A lone tryptophan, the only one in the target, marks one edge of the site explored here. The target is a DUF433 domain-containing protein from Anaerolineae, and the binder is a 94-residue helical miniprotein. Every structure and every binding outcome below is computed, not measured at a bench.

Target sequence: MADQPLTLDLTKYIEKRHFGERPHIRGRRIPVALIADARHKQALDITELMEAYTLTEAEVLAALLYYAENQAEIDRYERAYADASTEDWVAHGDDSFLLR
Starting binder sequence: PSLKELIRLDEEYDKLDDDEYEKAYSIGRKIFNILVSFEKEIPNLSAEEASVVLIIADYYAYMARNPEDRKILEELAELLIKHIREKLKEERAQ

Predicted starting complex, target first:
Amino acid sequence: MADQPLTLDLTKYIEKRHFGERPHIRGRRIPVALIADARHKQALDITELMEAYTLTEAEVLAALLYYAENQAEIDRYERAYADASTEDWVAHGDDSFLLR
Amino acid sequence: PSLKELIRLDEEYDKLDDDEYEKAYSIGRKIFNILVSFEKEIPNLSAEEASVVLIIADYYAYMARNPEDRKILEELAELLIKHIREKLKEERAQ
Repeated sequence: MADQPLTLDLTKYIEKRHFGERPHIRGRRIPVALIADARHKQALDITELMEAYTLTEAEVLAALLYYAENQAEIDRYERAYADASTEDWVAHGDDSFLLR
Repeated sequence: PSLKELIRLDEEYDKLDDDEYEKAYSIGRKIFNILVSFEKEIPNLSAEEASVVLIIADYYAYMARNPEDRKILEELAELLIKHIREKLKEERAQ
């Protein structure tokens, strides 16, 4: 086999299970975007993120790395989510919450 | 508002089958009302308690199709993260 480049498998820490295409911490409902906003907009450092969300250092760093490598996709997705239509929701006759 | 009740309802919502529309609406409305009631209690929350409320509020803001409900939950989430930051800074200054 030819030598393989060094790879990092972020799926040990990040998955897309509870929010459609919005990535989040594996086993937790904490989106990468939430962690990134807390770090970049609220200036929480790594230790503060670990304490605030009860996350390991590896989990915090994985989320931030995932964001750094996928920033344009994540930012586009968050903007598109903000503009989402209500048509399907209204069809149920109760405008409370989206079904899973 | 009861944090234990919020967590219990969130777990119940998570267990619903895809075709349990009426239960999803009923439980979702209860979750929303509890989340909104936490706004006045934010000063009394620890950073850990506020984080739990924030994580739940963020999820239901994302799931909400009603723009008014989503905006309310997004505003609550903003207040919660600000409170968490303030609490953590207080702890580190001591």

That tryptophan is target Trp89. Near it runs the target's tail, Phe97, Leu98, Leu99 and Arg100, greasy until its charged end. Elsewhere the site offers basic Arg22 and Arg29, a greasy patch around Ile30, Ala52 and Tyr53, and acidic Glu48 and Glu51. The binder's third helix lies across the middle, with helices 1 and 4 adding contacts on either side. Each round places its mutations on the incumbent, the best design so far, and a variant takes over only if it is predicted to bind better.

Q: Round 1 pairs tyrosine 59 to phenylalanine, in helix 3, with leucine 88 to tyrosine, in helix 4. Is this variant worse at binding than the incumbent, here the starting design?
A: No, it is predicted to be better, and it becomes the new incumbent. Binder Tyr59 lies against target His18, Phe19 and Arg29; Phe59 keeps the last two. Binder Leu88 touches target Glu48 and Glu51, and Tyr88 stays on Glu51. Phenylalanine's ring without a hydroxyl probably suits the greasy side of Phe19, but the two mutations arrive together and their shares can't be separated.

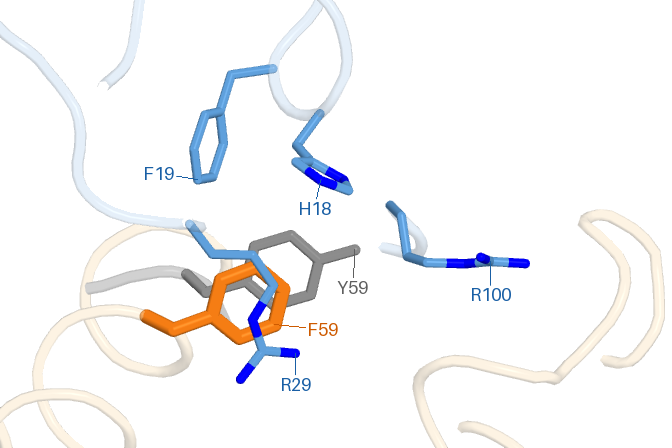
Close-up of tyrosine 59 to phenylalanine, with the old side chain gray, the new one orange, and target His18, Phe19, Arg29 and Arg100 blue. Only one of the repeated predictions is pictured each time, with dashes for its possible hydrogen bonds; the discussion ignores those that don't recur across predictions.

Q: Round 2 brings leucine 54 to lysine, in helix 3, and isoleucine 84 to leucine, in helix 4. Would this variant bind the target better or worse than the incumbent?
A: Worse, by prediction, so the incumbent stays. Binder Leu54 nestles against target Ala52 and Tyr53, whereas Lys54 has only a hydrogen bond to Tyr53. Residue 84 rests on Ala52 before and after. The likely reason is that a charged side chain replaces a greasy one on a largely greasy patch.

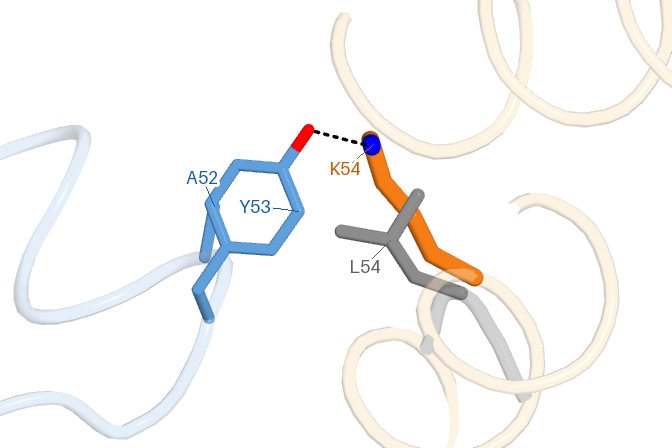
Close-up of leucine 54 to lysine, with target Ala52 and Tyr53.

Q: Round 3 combines arginine 29 to lysine, in helix 2, with alanine 64 to serine, in the loop after helix 3. Rate the pair: helps, hurts, or neutral?
A: Neutral, according to the prediction, and the incumbent stays. Binder residue 29 only grazes target Phe97 as either arginine or lysine, and its positive charge is kept. Ala64 sits on Phe97, while Ser64 has just light contact with Phe97, Tyr81 and Ser85. Both swaps are modest in size, which may be why little changes.

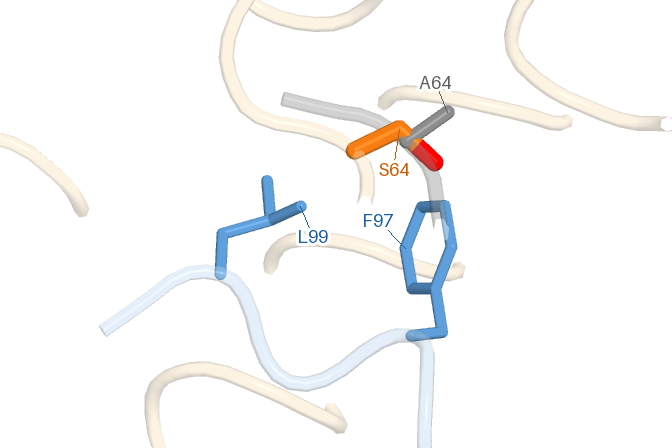
Close-up of alanine 64 to serine, with target Phe97 and Leu99.

Q: Round 4 tries aspartate 14 to proline, in helix 1, and phenylalanine 32 to tyrosine, in helix 2. Rate this variant as positive, negative, or null for affinity.
A: Strongly negative, most likely; the incumbent stays. Binder Asp14 has a salt bridge and a backbone hydrogen bond to target Arg100, and Phe32 lies on Phe97. In the new model the binder sits differently, and neither replacement holds a steady contact. Proline fits poorly inside a helix, a plausible cause, though the tyrosine may contribute.

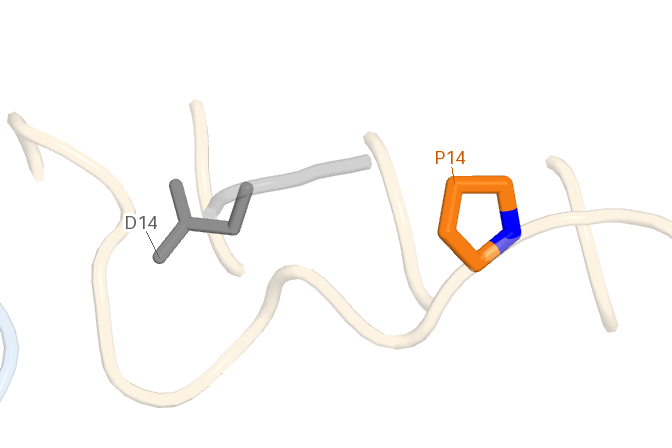
Close-up of aspartate 14 to proline, the old binder laid onto the new pose, with no target residue close enough to be drawn.

Q: Round 5 introduces aspartate 14 to glutamate, in helix 1, and asparagine 66 to alanine, in the loop before helix 4. What happens to affinity for the target?
A: It is predicted to hold steady, and the incumbent stays. Binder Asp14 pairs with target Arg100; Glu14 pairs with target Arg29 instead. Residue 66 rests on Trp89 as asparagine or alanine. Glutamate keeps the negative charge, so it can probably serve a neighboring arginine equally well.

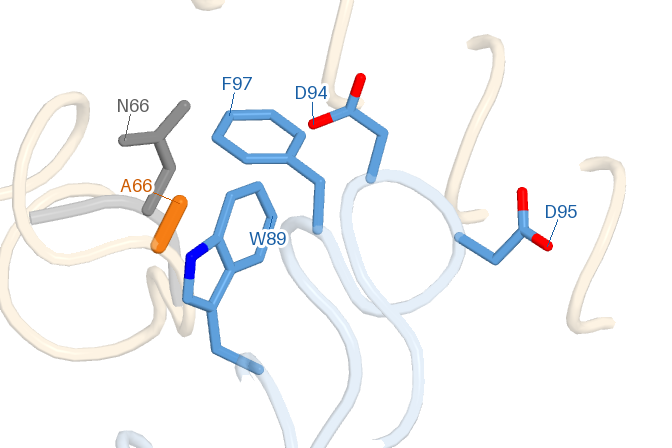
Close-up of asparagine 66 to alanine, with target Trp89, Asp94, Asp95 and Phe97.

Q: Round 6 joins glycine 28 to serine, in helix 2, with tyrosine 88 to phenylalanine, in helix 4. Could you describe how this variant fares against the incumbent?
A: It fares worse, by prediction, and the incumbent stays. Binder Tyr88 touches target Glu51, while Phe88 reaches Leu44, Glu48, Glu51 and Ala52. Gly28 loses only a faint touch on Phe97. More contact at position 88 doesn't explain a weaker result; the whole binder also shifts, and the cause stays open.

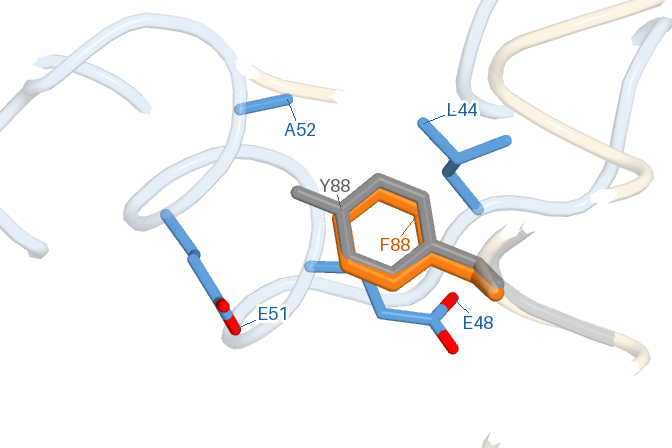
Close-up of tyrosine 88 to phenylalanine, the old binder laid onto the new pose, with target Leu44, Glu48, Glu51 and Ala52.

Q: Round 7 carries arginine 29 to alanine, in helix 2, and arginine 65 to glutamate, in the loop after helix 3. Is this variant worse at binding than the incumbent?
A: Yes, worse, the prediction says, and the incumbent stays. Binder Arg65 forms a salt bridge with target Asp88 and lies against Trp89 and Leu98; Glu65 touches only Ser96. Ala29 still has just light contact with the tail. Reversing the charge near Asp88 is the likelier problem, though the round doesn't test it alone.

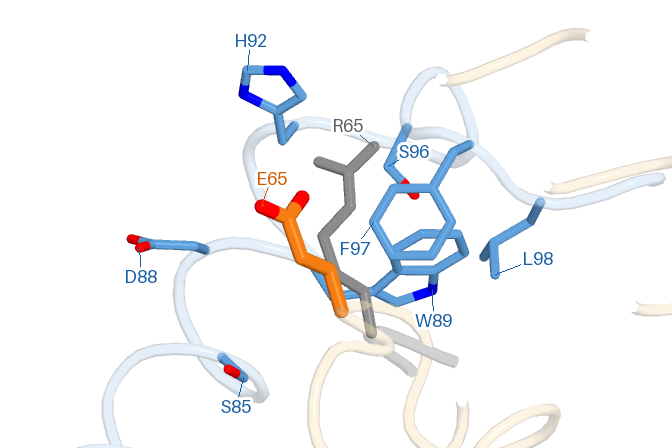
Close-up of arginine 65 to glutamate, with target Ser85, Asp88, Trp89, His92, Ser96, Phe97 and Leu98.

Q: Round 8 puts in aspartate 10 to tryptophan, in helix 1, and phenylalanine 59 to tryptophan, in helix 3. Would this variant bind better or worse than the incumbent?
A: Far worse, as predicted, so the incumbent stays. Binder Asp10 has a salt bridge with target Arg29, and Trp10 finds no steady partner. Trp59 still lies on Phe19 and Arg29, as Phe59 does. The lost charge pairing at position 10 is a reasonable suspect, but the bulkier ring at 59 can't be cleared.

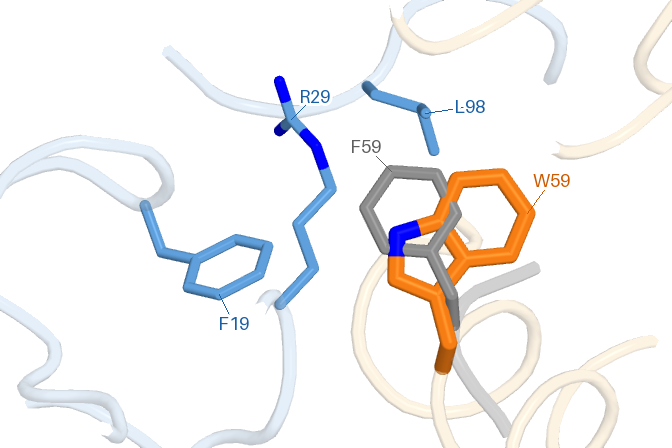
Close-up of phenylalanine 59 to tryptophan, with target Phe19, Arg29 and Leu98.

Q: Round 9 features alanine 24 to threonine, in helix 2, and proline 67 to lysine, at the start of helix 4. Does the pair help, hurt, or prove neutral?
A: Neutral, in the computed ranking, and the incumbent stays. Binder Ala24 has no steady partner, and Thr24 only brushes target Leu98 and Arg100. Pro67 rests on Trp89, while Lys67 gives that up for faint touches on Ala82 and Ala84. Both positions probably lie where the interface is forgiving.

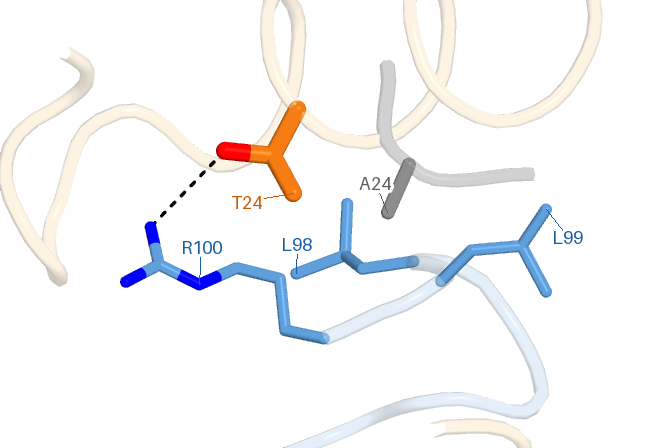
Close-up of alanine 24 to threonine, with target Leu98, Leu99 and Arg100.

Q: Round 10 takes up alanine 64 to serine, in the loop after helix 3, with alanine 77 to serine, in helix 4. Rate this variant as positive, negative, or null for affinity.
A: Positive, most likely, and it becomes the new incumbent. Binder Ala64 sits on target Phe97, which Ser64 only grazes. Ala77 has no steady partner, and Ser77 lightly touches Tyr53. These contacts don't account for the gain. The same serine at 64 is neutral beside lysine 29, so the credit can't be assigned.

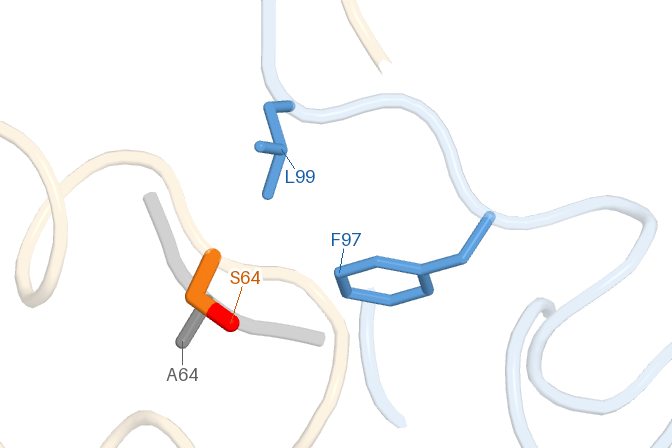
Close-up of alanine 64 to serine, with target Phe97 and Leu99.

Q: Round 11 makes serine 51 to alanine and methionine 63 to asparagine, both in helix 3. What happens to affinity for the target?
A: It falls a long way, by prediction, and the incumbent stays. Binder Ser51 hydrogen-bonds to target Thr54 and to the backbone of Ala52; Ala51 can only lie against Tyr53. Met63 covers Phe19 and Leu99, which Asn63 merely brushes. Losing both polar and greasy contacts probably hurts, and the binder also shifts.

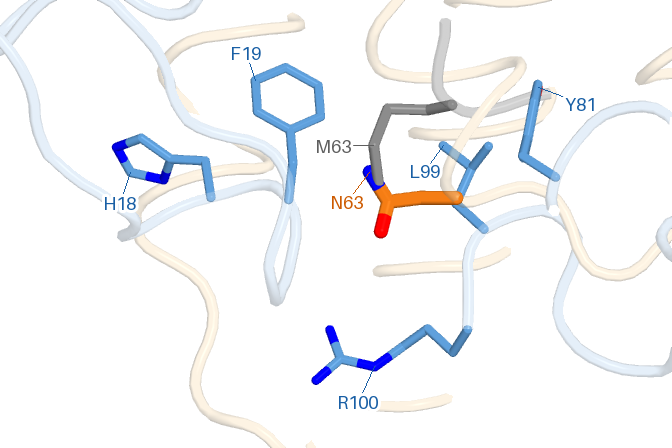
Close-up of methionine 63 to asparagine, with target His18, Phe19, Tyr81, Leu99 and Arg100.

Q: Round 12 includes isoleucine 55 to lysine, in helix 3, and arginine 65 to tyrosine, in the loop that follows. How does this variant fare beside the incumbent?
A: About equally, the model suggests, and the incumbent stays. Lys55 keeps the isoleucine's place against target Ile30 and Tyr53 and adds a hydrogen bond to Thr54. Binder Arg65 touches Ser85 and Leu98; Tyr65 touches Ser85, Phe97 and Leu99. Lysine's long carbon chain can probably cover a greasy surface here.

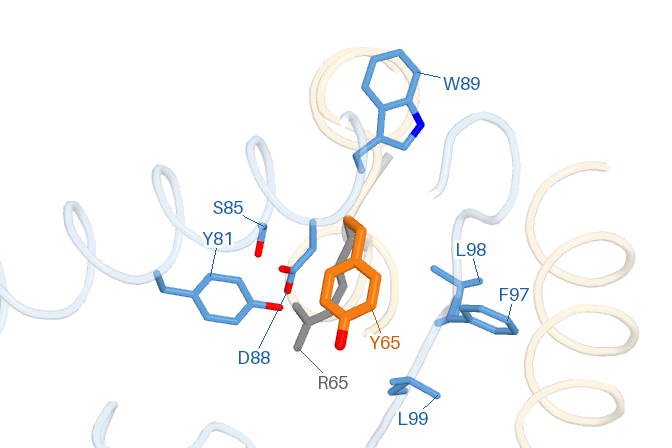
Close-up of arginine 65 to tyrosine, with target Tyr81, Ser85, Asp88, Trp89, Phe97, Leu98 and Leu99.

Q: Round 13 has aspartate 10 to glutamate, in helix 1, and methionine 63 to glutamate, in helix 3. Is this variant worse at binding than the incumbent?
A: Yes, far worse, by prediction, and the incumbent stays. Glu10 only brushes target Arg29, where Asp10 has a salt bridge. Glu63 keeps Phe19 and gains a salt bridge with Arg22, but loses Leu99. A charged group probably suits this greasy spot badly, even with a new partner, though the change at 10 may share the blame.

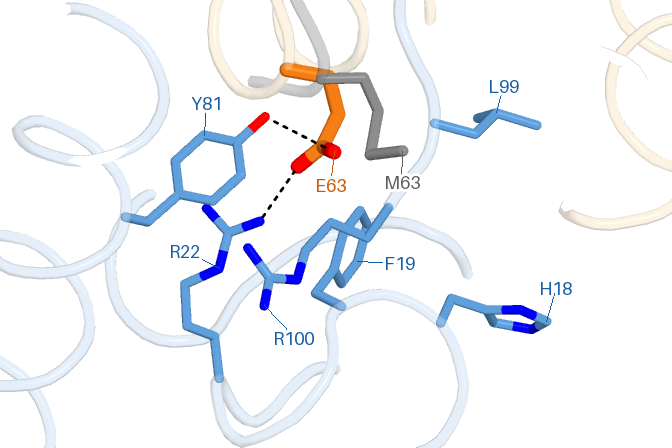
Close-up of methionine 63 to glutamate, with target His18, Phe19, Arg22, Tyr81, Leu99 and Arg100.

Q: Round 14 sets serine 51 to aspartate, in helix 3, beside arginine 65 to tyrosine, in the loop. Would this variant bind better or worse than the incumbent?
A: Far worse, the prediction says, so the incumbent stays. Asp51 keeps the hydrogen bond to target Thr54 but loses the one to the backbone of Ala52. Tyr65 now lies on Asp88. Since the same tyrosine is neutral beside lysine 55, suspicion falls on position 51, where the added negative charge sits near acidic Glu51 of the target.

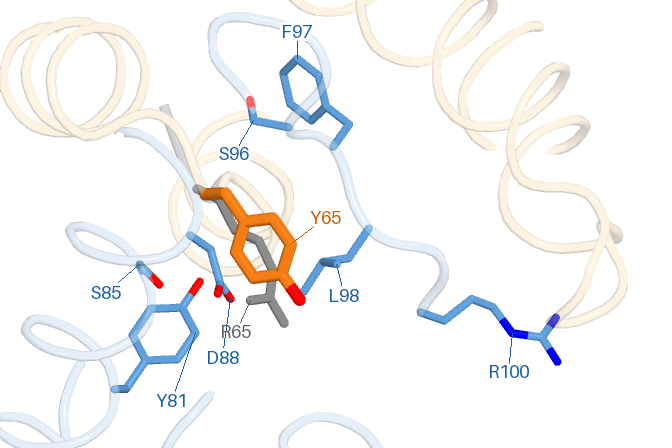
Close-up of arginine 65 to tyrosine, with target Tyr81, Ser85, Asp88, Ser96, Phe97, Leu98 and Arg100.

Q: Round 15 swaps in tyrosine 13 to tryptophan and aspartate 14 to methionine, neighbors in helix 1. Helps, hurts, or neutral?
A: Neutral, as modelled, and the incumbent stays. Trp13 keeps the backbone hydrogen bond to target Arg100 and lies against it, but gives up Leu99. Asp14 has a salt bridge with Arg29, and Met14 simply rests on that arginine. One large aromatic ring replaces another, and the charge at 14 seems dispensable in this pairing.

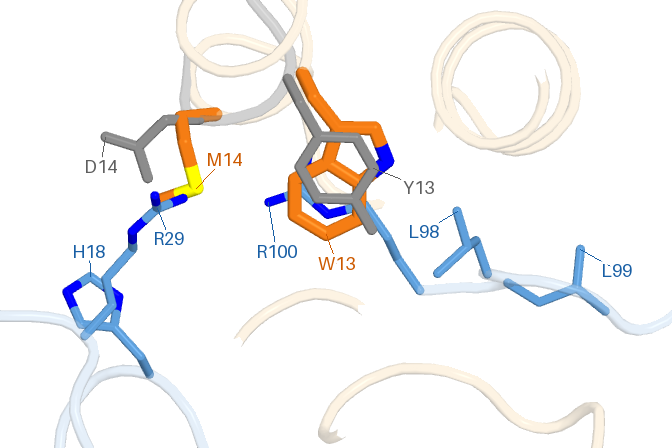
Close-up of tyrosine 13 to tryptophan and aspartate 14 to methionine, with target His18, Arg29, Leu98, Leu99 and Arg100.

Q: Round 16 holds leucine 54 to isoleucine and isoleucine 55 to methionine, side by side in helix 3. Rate the variant as positive, negative, or null for affinity.
A: Negative, most likely, and the incumbent stays. Ile54 keeps target Tyr53 but loses Ala52, and Met55 keeps Tyr53 but loses Ile30. All four side chains are greasy, so the trouble is probably shape, with less of the patch covered.

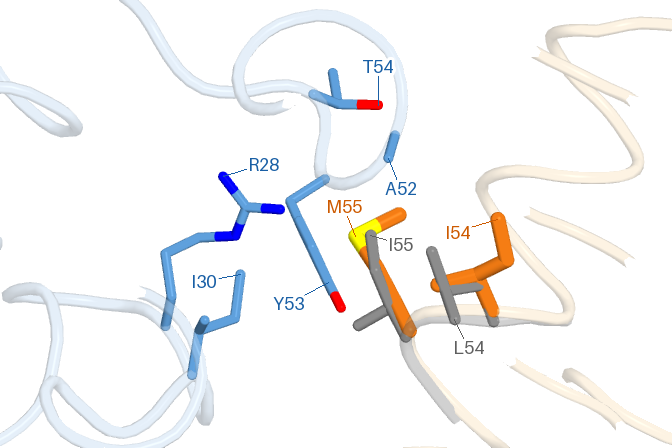
Close-up of leucine 54 to isoleucine and isoleucine 55 to methionine, with target Arg28, Ile30, Ala52, Tyr53 and Thr54.

Q: Round 17 involves leucine 54 to phenylalanine, in helix 3, and isoleucine 81 to glutamate, in helix 4. What happens to affinity for the target?
A: It drops sharply, by prediction, and the incumbent stays. Phe54 leaves target Ala52 and Tyr53 for Leu34, and the binder shifts. Ile81 rests on Leu44, whereas Glu81 ends up near Asp37. Two negative charges close together probably repel, but the bulkier ring at 54 may matter as much.

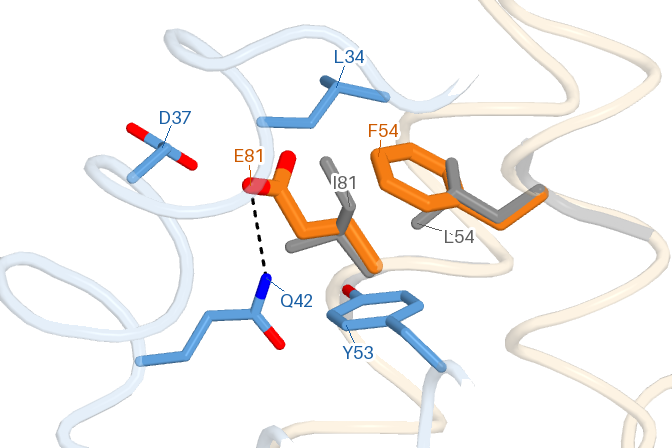
Close-up of leucine 54 to phenylalanine and isoleucine 81 to glutamate, the old binder laid onto the new pose, with target Leu34, Asp37, Gln42 and Tyr53.

Q: Which design stands at the end?
A: The incumbent from round 10, which carries phenylalanine 59, serine 64, serine 77 and tyrosine 88. It is predicted to bind far better than the starting design, with a confidently modelled interface.
Final binder sequence: PSLKELIRLDEEYDKLDDDEYEKAYSIGRKIFNILVSFEKEIPNLSAEEASVVLIIADFYAYMSRNPEDRKILEELSELLIKHIREKYKEERAQ

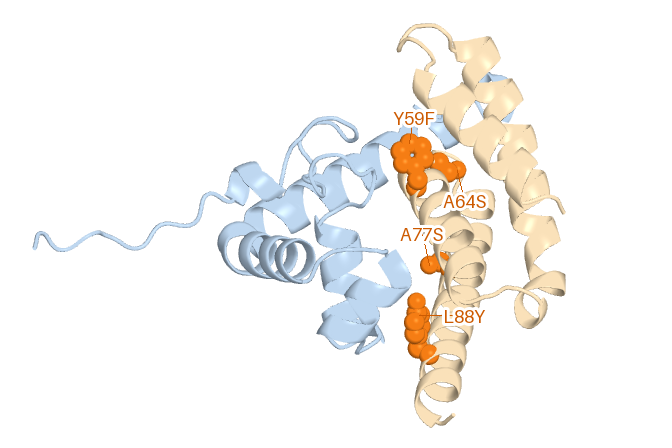
The whole final complex, target pale blue and binder pale orange, with the side chains that differ from the start as orange spheres.

Q: What does this target want from a binder?
A: The predictions favor a third helix that is mostly greasy, with one small polar residue. Leucine suits position 54, against target Ala52 and Tyr53: lysine, isoleucine and phenylalanine all appear in weaker variants. Methionine suits 63, beside Phe19 and Leu99, where asparagine and glutamate both coincide with large losses. Serine suits 51, where it hydrogen-bonds at Ala52 and Thr54; alanine and aspartate do not replace it well. Phenylalanine at 59 covers Phe19 and Arg29. In helix 1, aspartate at 10 pairs with Arg29, and both variants that lose this salt bridge fall far behind. Every one of these mutations has a partner, so the lessons are strong hints, not proofs.

Other positions look more forgiving. Position 14 accepts glutamate or methionine, but proline there coincides with a lost binding pose. Position 65 can be arginine or, in one pairing, tyrosine, while glutamate near Asp88 is best avoided. Position 55 takes lysine without predicted harm, and 13, 66 and 67 also tolerate change. In helix 4, the predictions favor keeping isoleucine at 81 and avoiding an acid near Asp37.